# Editing a minibinder against a Pseudomonas Orf172 domain protein

The target was the bacteriophage T5 Orf172 DNA-binding domain-containing protein from Pseudomonas.

Target sequence: MPSWRRIGTLYVLSTGLYTADQVEIVKIGITTGPVDKRITQLYTTGVPFRFTVVSQLETTNYSKLEQALHCLLDRYRINKSREFFTAHCLKFLPDLIAIHRQIEEM

Starting binder: MKKYEDLTKEEREEEERRAMKIALIMALILLRIAGEDENVLDNEKLTRKIFKKGLKISKEIFPLVPDKIHRKIFKIALKEMKKEYRKELQ

This is the structural model for those sequences.
Amino acid sequence: MPSWRRIGTLYVLSTGLYTADQVEIVKIGITTGPVDKRITQLYTTGVPFRFTVVSQLETTNYSKLEQALHCLLDRYRINKSREFFTAHCLKFLPDLIAIHRQIEEM
Amino acid sequence: MKKYEDLTKEEREEEERRAMKIALIMALILLRIAGEDENVLDNEKLTRKIFKKGLKISKEIFPLVPDKIHRKIFKIALKEMKKEYRKELQ
Repeated sequence: MPSWRRIGTLYVLSTGLYTADQVEIVKIGITTGPVDKRITQLYTTGVPFRFTVVSQLETTNYSKLEQALHCLLDRYRINKSREFFTAHCLKFLPDLIAIHRQIEEM
Repeated sequence: MKKYEDLTKEEREEEERRAMKIALIMALILLRIAGEDENVLDNEKLTRKIFKKGLKISKEIFPLVPDKIHRKIFKIALKEMKKEYRKELQ
């Protein structure tokens, strides 16, 4: 199936991990399989808690959406090589949904 | 590979309309994010960072639209959305 027609899922996961300032760390990513399977894959020896779903949304154009979200939210990104953000970014979730809807109309 | 020159006038206009719509949404989001901790409206350095970021995203979403047109679109979008963001602060 061509990538521009494939349906993926945008997910936001609670990690149960917190910054020194007591702000929760969340993961924002995409997957083409079940989100629960992705959570199992993320639950490795180095991860002290199984992540839980805060929000998920089915989408087309998921690569463009993920790239846009990571760029938009980069100031909340904890480590530039990882897809973890401080939960401050969640207040912009309605705005993220708005951009997602416009991308889907393409 | 499809190129911008291969589009009809109507198709180009539609691509640009969609690019403008997305640029407006992104500009406002970027202003809101930047404004969390800093005065974005009076900060040219931060404005240039927002412009570069928005331009990068717009080009990923609309790869057929030429860079020159994207730059024009996002300059307009950022100018208009600064007006909207200023109203939000009042």

Every structure and outcome here was predicted, and none comes from a binding experiment.

## The binder's two helices

The first design made the edit I33F in helix 1, and it came out behind the start in the prediction. I33 had nestled against the target's R75, Y76 and F92, with a backbone hydrogen bond to R75. The variant could not be placed reliably on the target, perhaps because a rigid ring fitted poorly there.

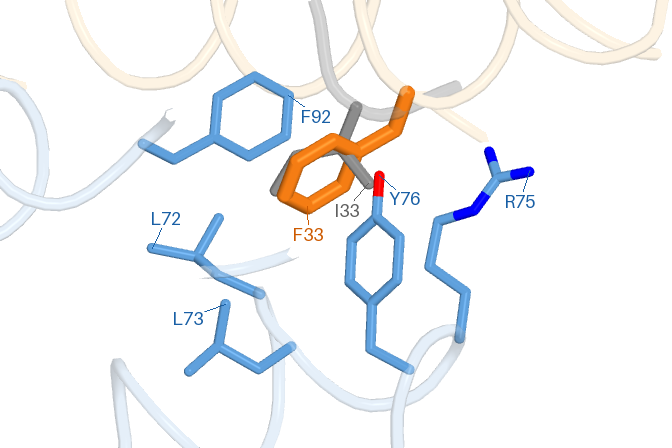
I33F near target L72, R75, Y76 and F92, with the old side chain gray, the new one orange and target residues blue. Each close-up shows one of several predicted models, with close polar atoms joined by dashes; the text follows the consensus of the predictions, so the two can differ.

With K53I+I61L, both in helix 2, computed binding went down. K53 had touched target C71 and hydrogen-bonded to its backbone, while I61 had rested on target I103 and M106. An isoleucine side chain cannot donate that hydrogen bond, but without a dependable model of the complex the cause stayed uncertain. The start remained the incumbent.

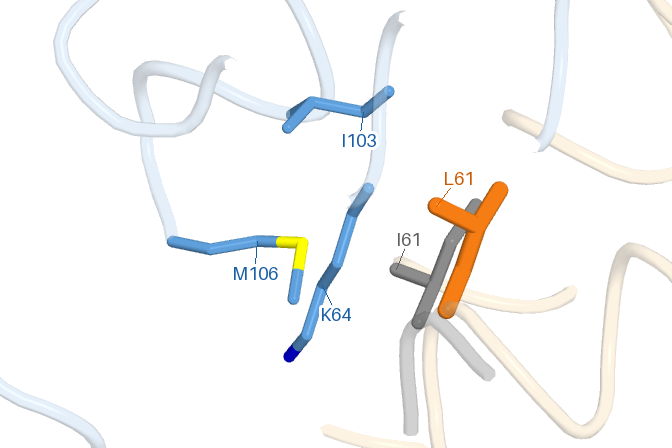
I61L beside target K64, I103 and M106.

I61L alone was predicted to be beneficial, and this design became the incumbent. Leucine kept the contact with target I103 and traded M106 for K64. Elsewhere, binder I29 reached target F92, and binder E36 formed a salt bridge with target R75. Leucine branches farther from the backbone than isoleucine, which may have suited this helical position. The result also pointed to K53I as the liability in the earlier pair.

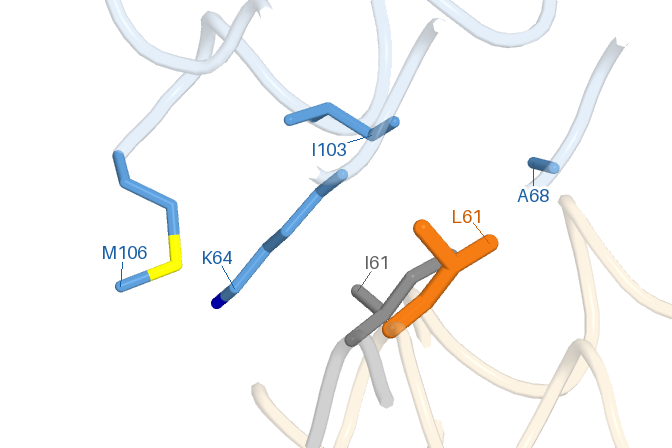
I61L among target K64, A68, I103 and M106.

## Charged and hydrophobic contacts along the helices

R32F, in helix 1, was expected to hurt badly. Arginine had lain against target F92 and formed a salt bridge with target D95. Phenylalanine offers a nonpolar surface but no partner for the aspartate, a plausible cost, although no trustworthy structure emerged to show it.

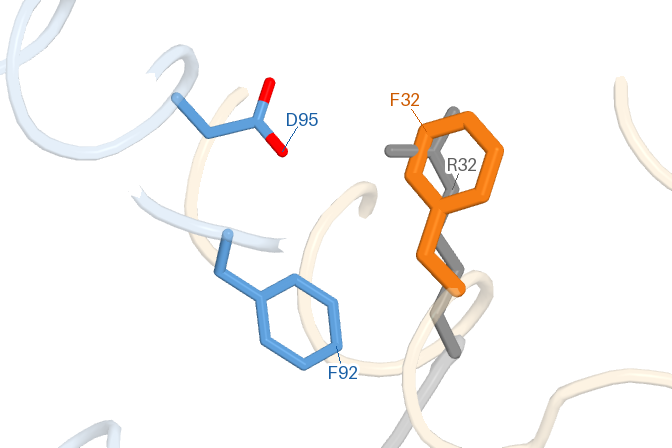
R32F laid onto the earlier design's pose, beside target F92 and D95.

One helical turn along, E36M was predicted to be deleterious. Glutamate had formed salt bridges with the target's R75 and K91, and had both touched and hydrogen-bonded to its Y76. Methionine left the binding geometry uncertain, and was probably a poor match for those polar groups.

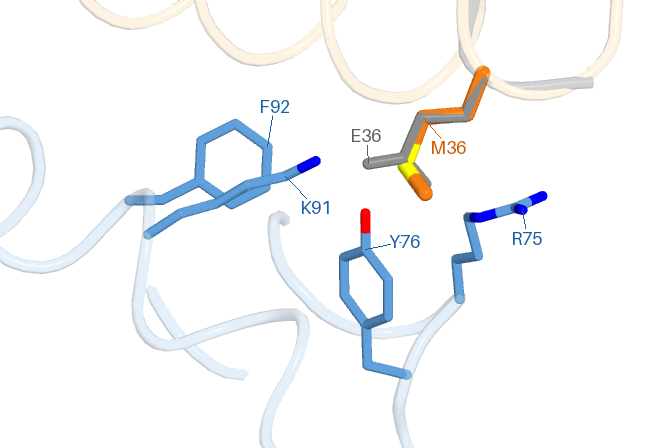
E36M with target R75, Y76, K91 and F92.

The helix 2 edit I57M came out level with the incumbent in the prediction and was not kept. Isoleucine had covered target A68, C71 and L72, whereas methionine covered Q67, A68 and C71. The flexible chain seemed to exchange one patch of packing for a comparable one.

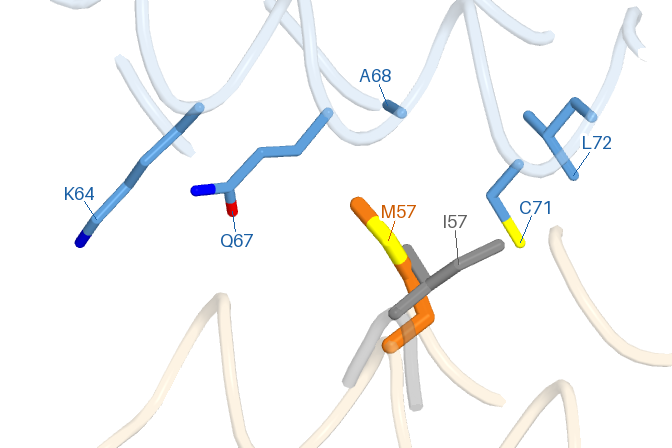
I57M near target Q67, A68, C71 and L72.

L61E left computed binding about the same, so leucine stayed. Glutamate still touched target I103 but lost K64, despite their opposite charges. Contacts also shifted along helix 1: binder I22 gained target I103 and M106, for example, while binder I25 lost target D95 and A98. These gains and losses may have cancelled.

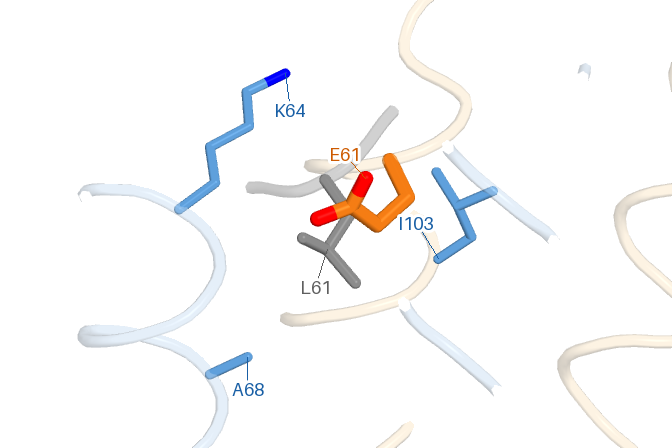
L61E beside target K64, A68 and I103.

Back in helix 1, E36L came out behind in the prediction. Leucine only grazed the target's R75, Y76 and K91, where glutamate had made salt bridges and a hydrogen bond, and binder I25 lost touch with target D95. As with methionine, a nonpolar side chain appeared to offer this patch little.

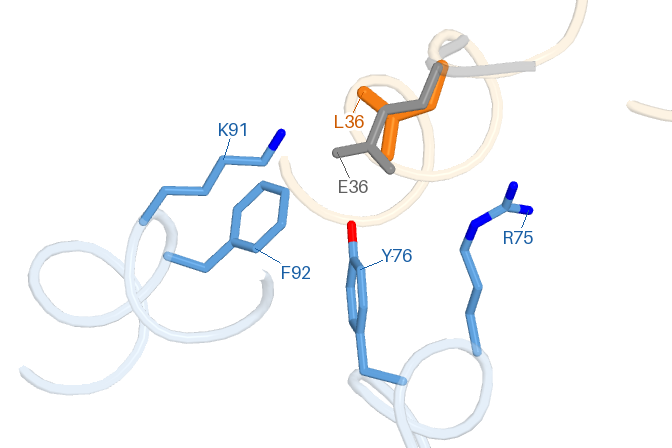
E36L with target R75, Y76, K91 and F92.

## The target's C-terminal stretch and its neighboring helix

E15L, early in helix 1, sent computed binding sharply up and was carried forward. Glutamate had made no lasting contact with the target, whereas leucine settled against M106, the target's terminal residue. Pairing these nonpolar side chains probably extended the buried surface. Binder I22 also picked up target I99.

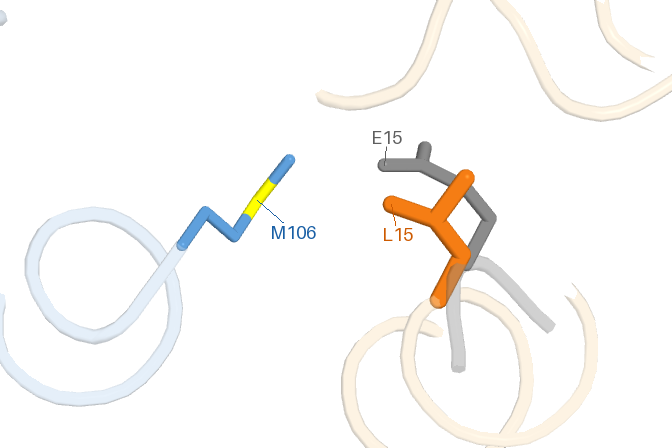
E15L next to target M106.

The helix 1 pair I22K+E36W was predicted to be strongly deleterious, and it yielded no credible bound arrangement. I22 had sat against target I99, Q102 and I103, and E36 had engaged target R75, Y76 and K91. A charge on a largely hydrophobic patch or a bulky ring in a polar site could each have been responsible.

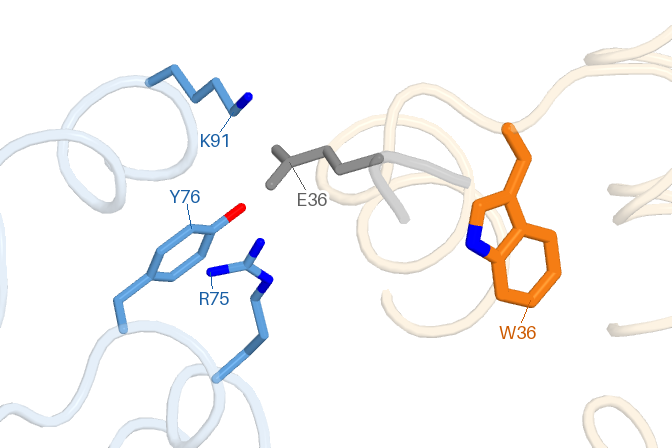
E36W laid onto the earlier design's pose, near target R75, Y76 and K91.

I22A+I57A, which shortened a side chain on each helix, was expected to help and gave the new incumbent. A22 retained only target Q102, while A57 still reached target A68, C71 and L72. Binder M26, K56 and E60 gained contacts with target I99, C71 and Q67, respectively, although binder K53 lost its hydrogen bond to the C71 backbone. Small, helix-favoring alanines may have let their neighbors approach the target, but neither edit could be credited alone.

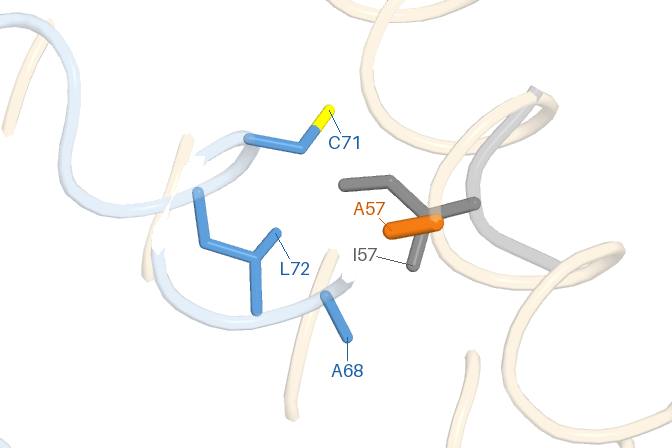
I57A against target A68, C71 and L72.

## Around the target's R75 and Y76

E36Q was predicted to be neutral, and the incumbent kept its glutamate. Glutamine gave up the salt bridges to target R75 and K91 but preserved the hydrogen bond to target Y76. Set beside methionine and leucine, it suggested that hydrogen bonding mattered more here than negative charge.

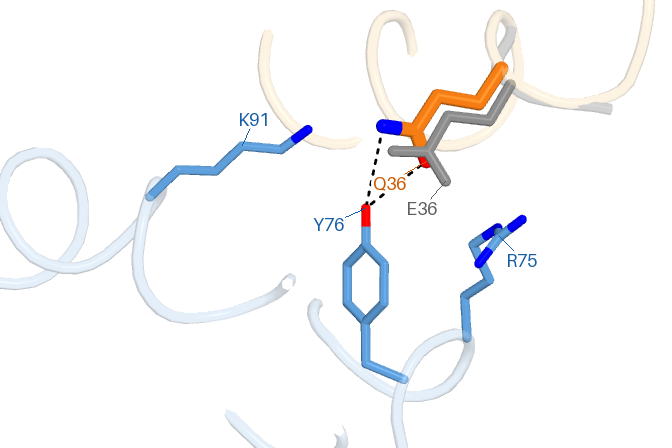
E36Q with target R75, Y76 and K91.

Computed binding fell steeply with I33D. Aspartate kept isoleucine's contacts with target R75, Y76 and F92, and even added a salt bridge and backbone hydrogen bond to R75 and a hydrogen bond to Y76. However, binder E36 lost its hold on Y76, and binder L61 parted from target K64. Those losses, along with the cost of stripping water from a carboxylate, may have outweighed the new bonds.

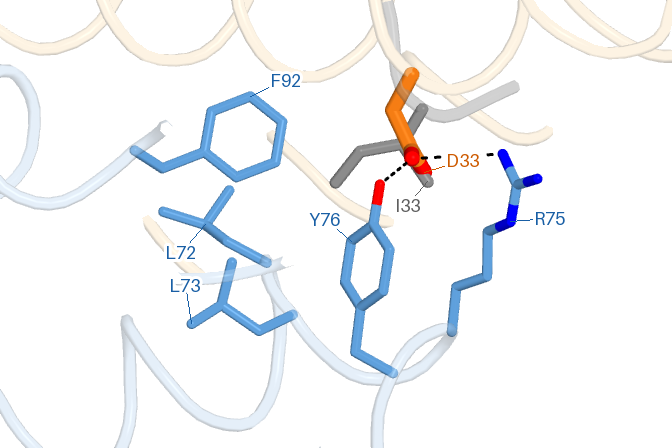
I33D among target L72, L73, R75, Y76 and F92.

## The binder's loop and helix 1

F62Y+P63Q, in the loop after helix 2, was expected to hurt. F62 had leaned on target Q102 and I103, and P63 on target K64. Tyrosine instead hydrogen-bonded to the Q102 backbone, and glutamine hardly reached K64. Binder A22 and L61 also lost target Q102 and I99, respectively. The new polar contact apparently did not repay the lost packing.

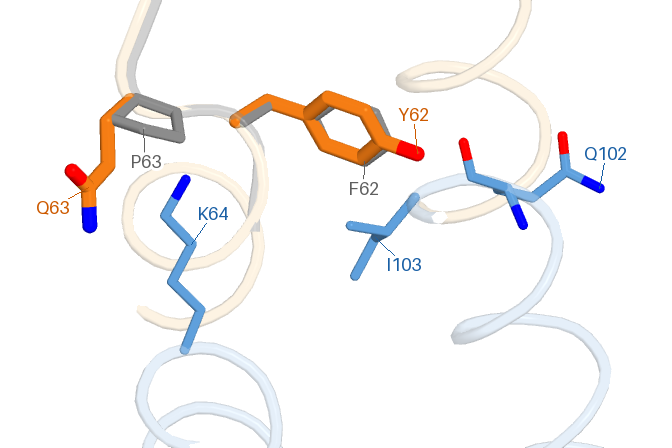
F62Y+P63Q beside target K64, Q102 and I103.

A27V made no appreciable difference to computed binding and was set aside. Neither alanine nor valine at this helix 1 position touched the target consistently, which probably explained the indifference, even though binder L61 slipped off target I99.

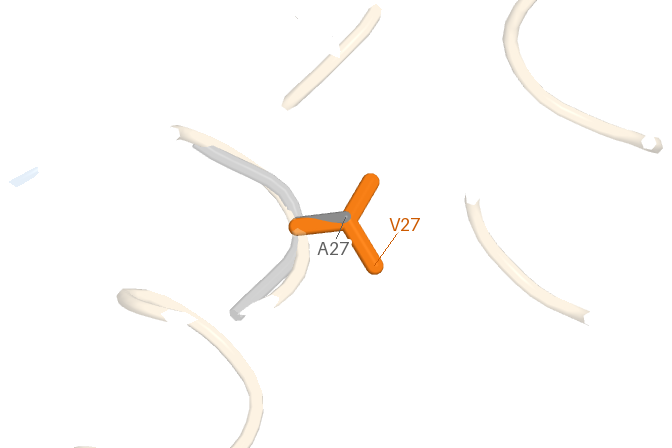
A27V, with no target residue close enough to be drawn.

The loop pair F62V+P63E came out behind the incumbent in the prediction. Valine touched target I103 and M106 in place of Q102 and I103. Salt bridges formed between E63 and target K64, and between binder R32 and target D95, yet binder A22 and L61 again lost target Q102 and I99. Both loop designs removed the proline, so its rigidity may have mattered, though its role could not be separated from that of F62.

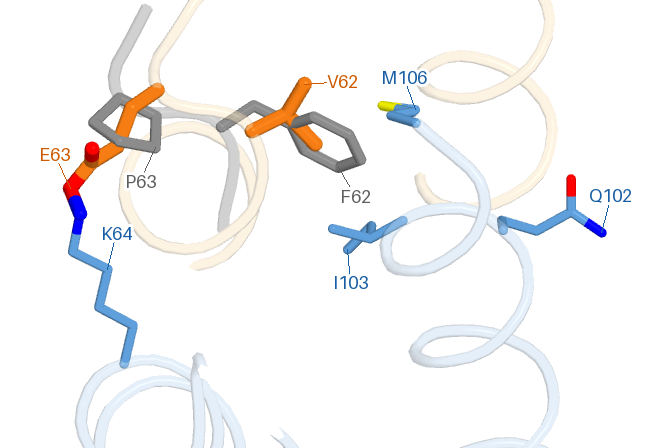
F62V+P63E near target K64, Q102, I103 and M106.

In helix 1, I33Y was predicted to be highly deleterious. Tyrosine met the same target residues as isoleucine, R75, Y76 and F92, and added a backbone hydrogen bond to R75. As with aspartate, binder E36 lost target Y76 and binder L61 lost target K64. The larger ring may have nudged the binder out of position.

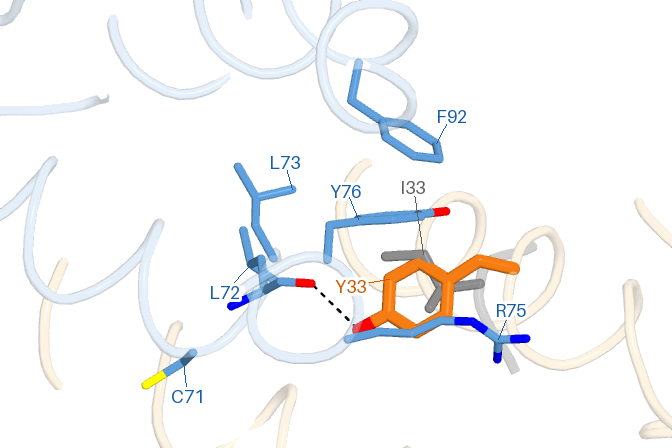
I33Y among target C71, L72, R75, Y76 and F92.

## The interface as a whole

The best design carried E15L+I22A+I57A+I61L and came out far ahead of the start in the prediction, with a confidently modelled interface.

Best binder: MKKYEDLTKEEREELERRAMKAALIMALILLRIAGEDENVLDNEKLTRKIFKKGLKASKELFPLVPDKIHRKIFKIALKEMKKEYRKELQ

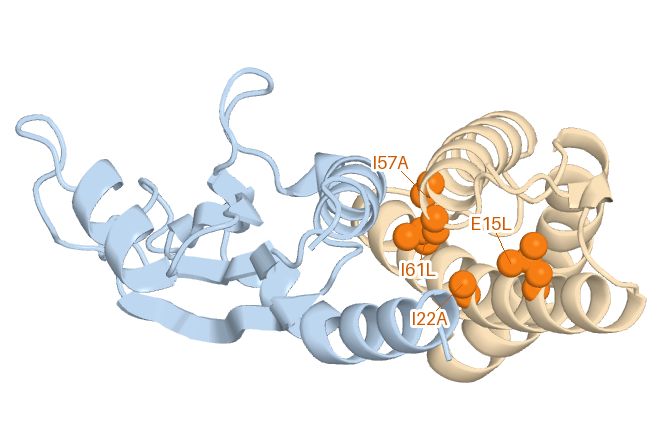
The whole final complex, with the target pale blue, the binder pale orange and side chains that differ from the start as orange spheres.

The predictions favored a mostly aliphatic binder face, with I25, M26, I29, L30 and I33 covering the target's L72, Y76, F92 and I99. Binder position 33 was demanding: isoleucine beat phenylalanine, tyrosine and aspartate. Position 36 called for a polar partner for target Y76, either glutamate or glutamine. Leucine was strongly preferred to glutamate at binder position 15, although its contact with target M106 was not evident in the final model, where binder R18 touched that residue.

Alanines at binder positions 22 and 57 were favored as a pair. At 61, leucine beat isoleucine and glutamate did about as well as leucine, while the loop fared best with F62 and P63 together. On the binder, the predictions argued against hydrophobic replacements for R32, E36 and probably K53, against rings or a negative charge at 33, and against trading the loop's packing for extra polar bonds.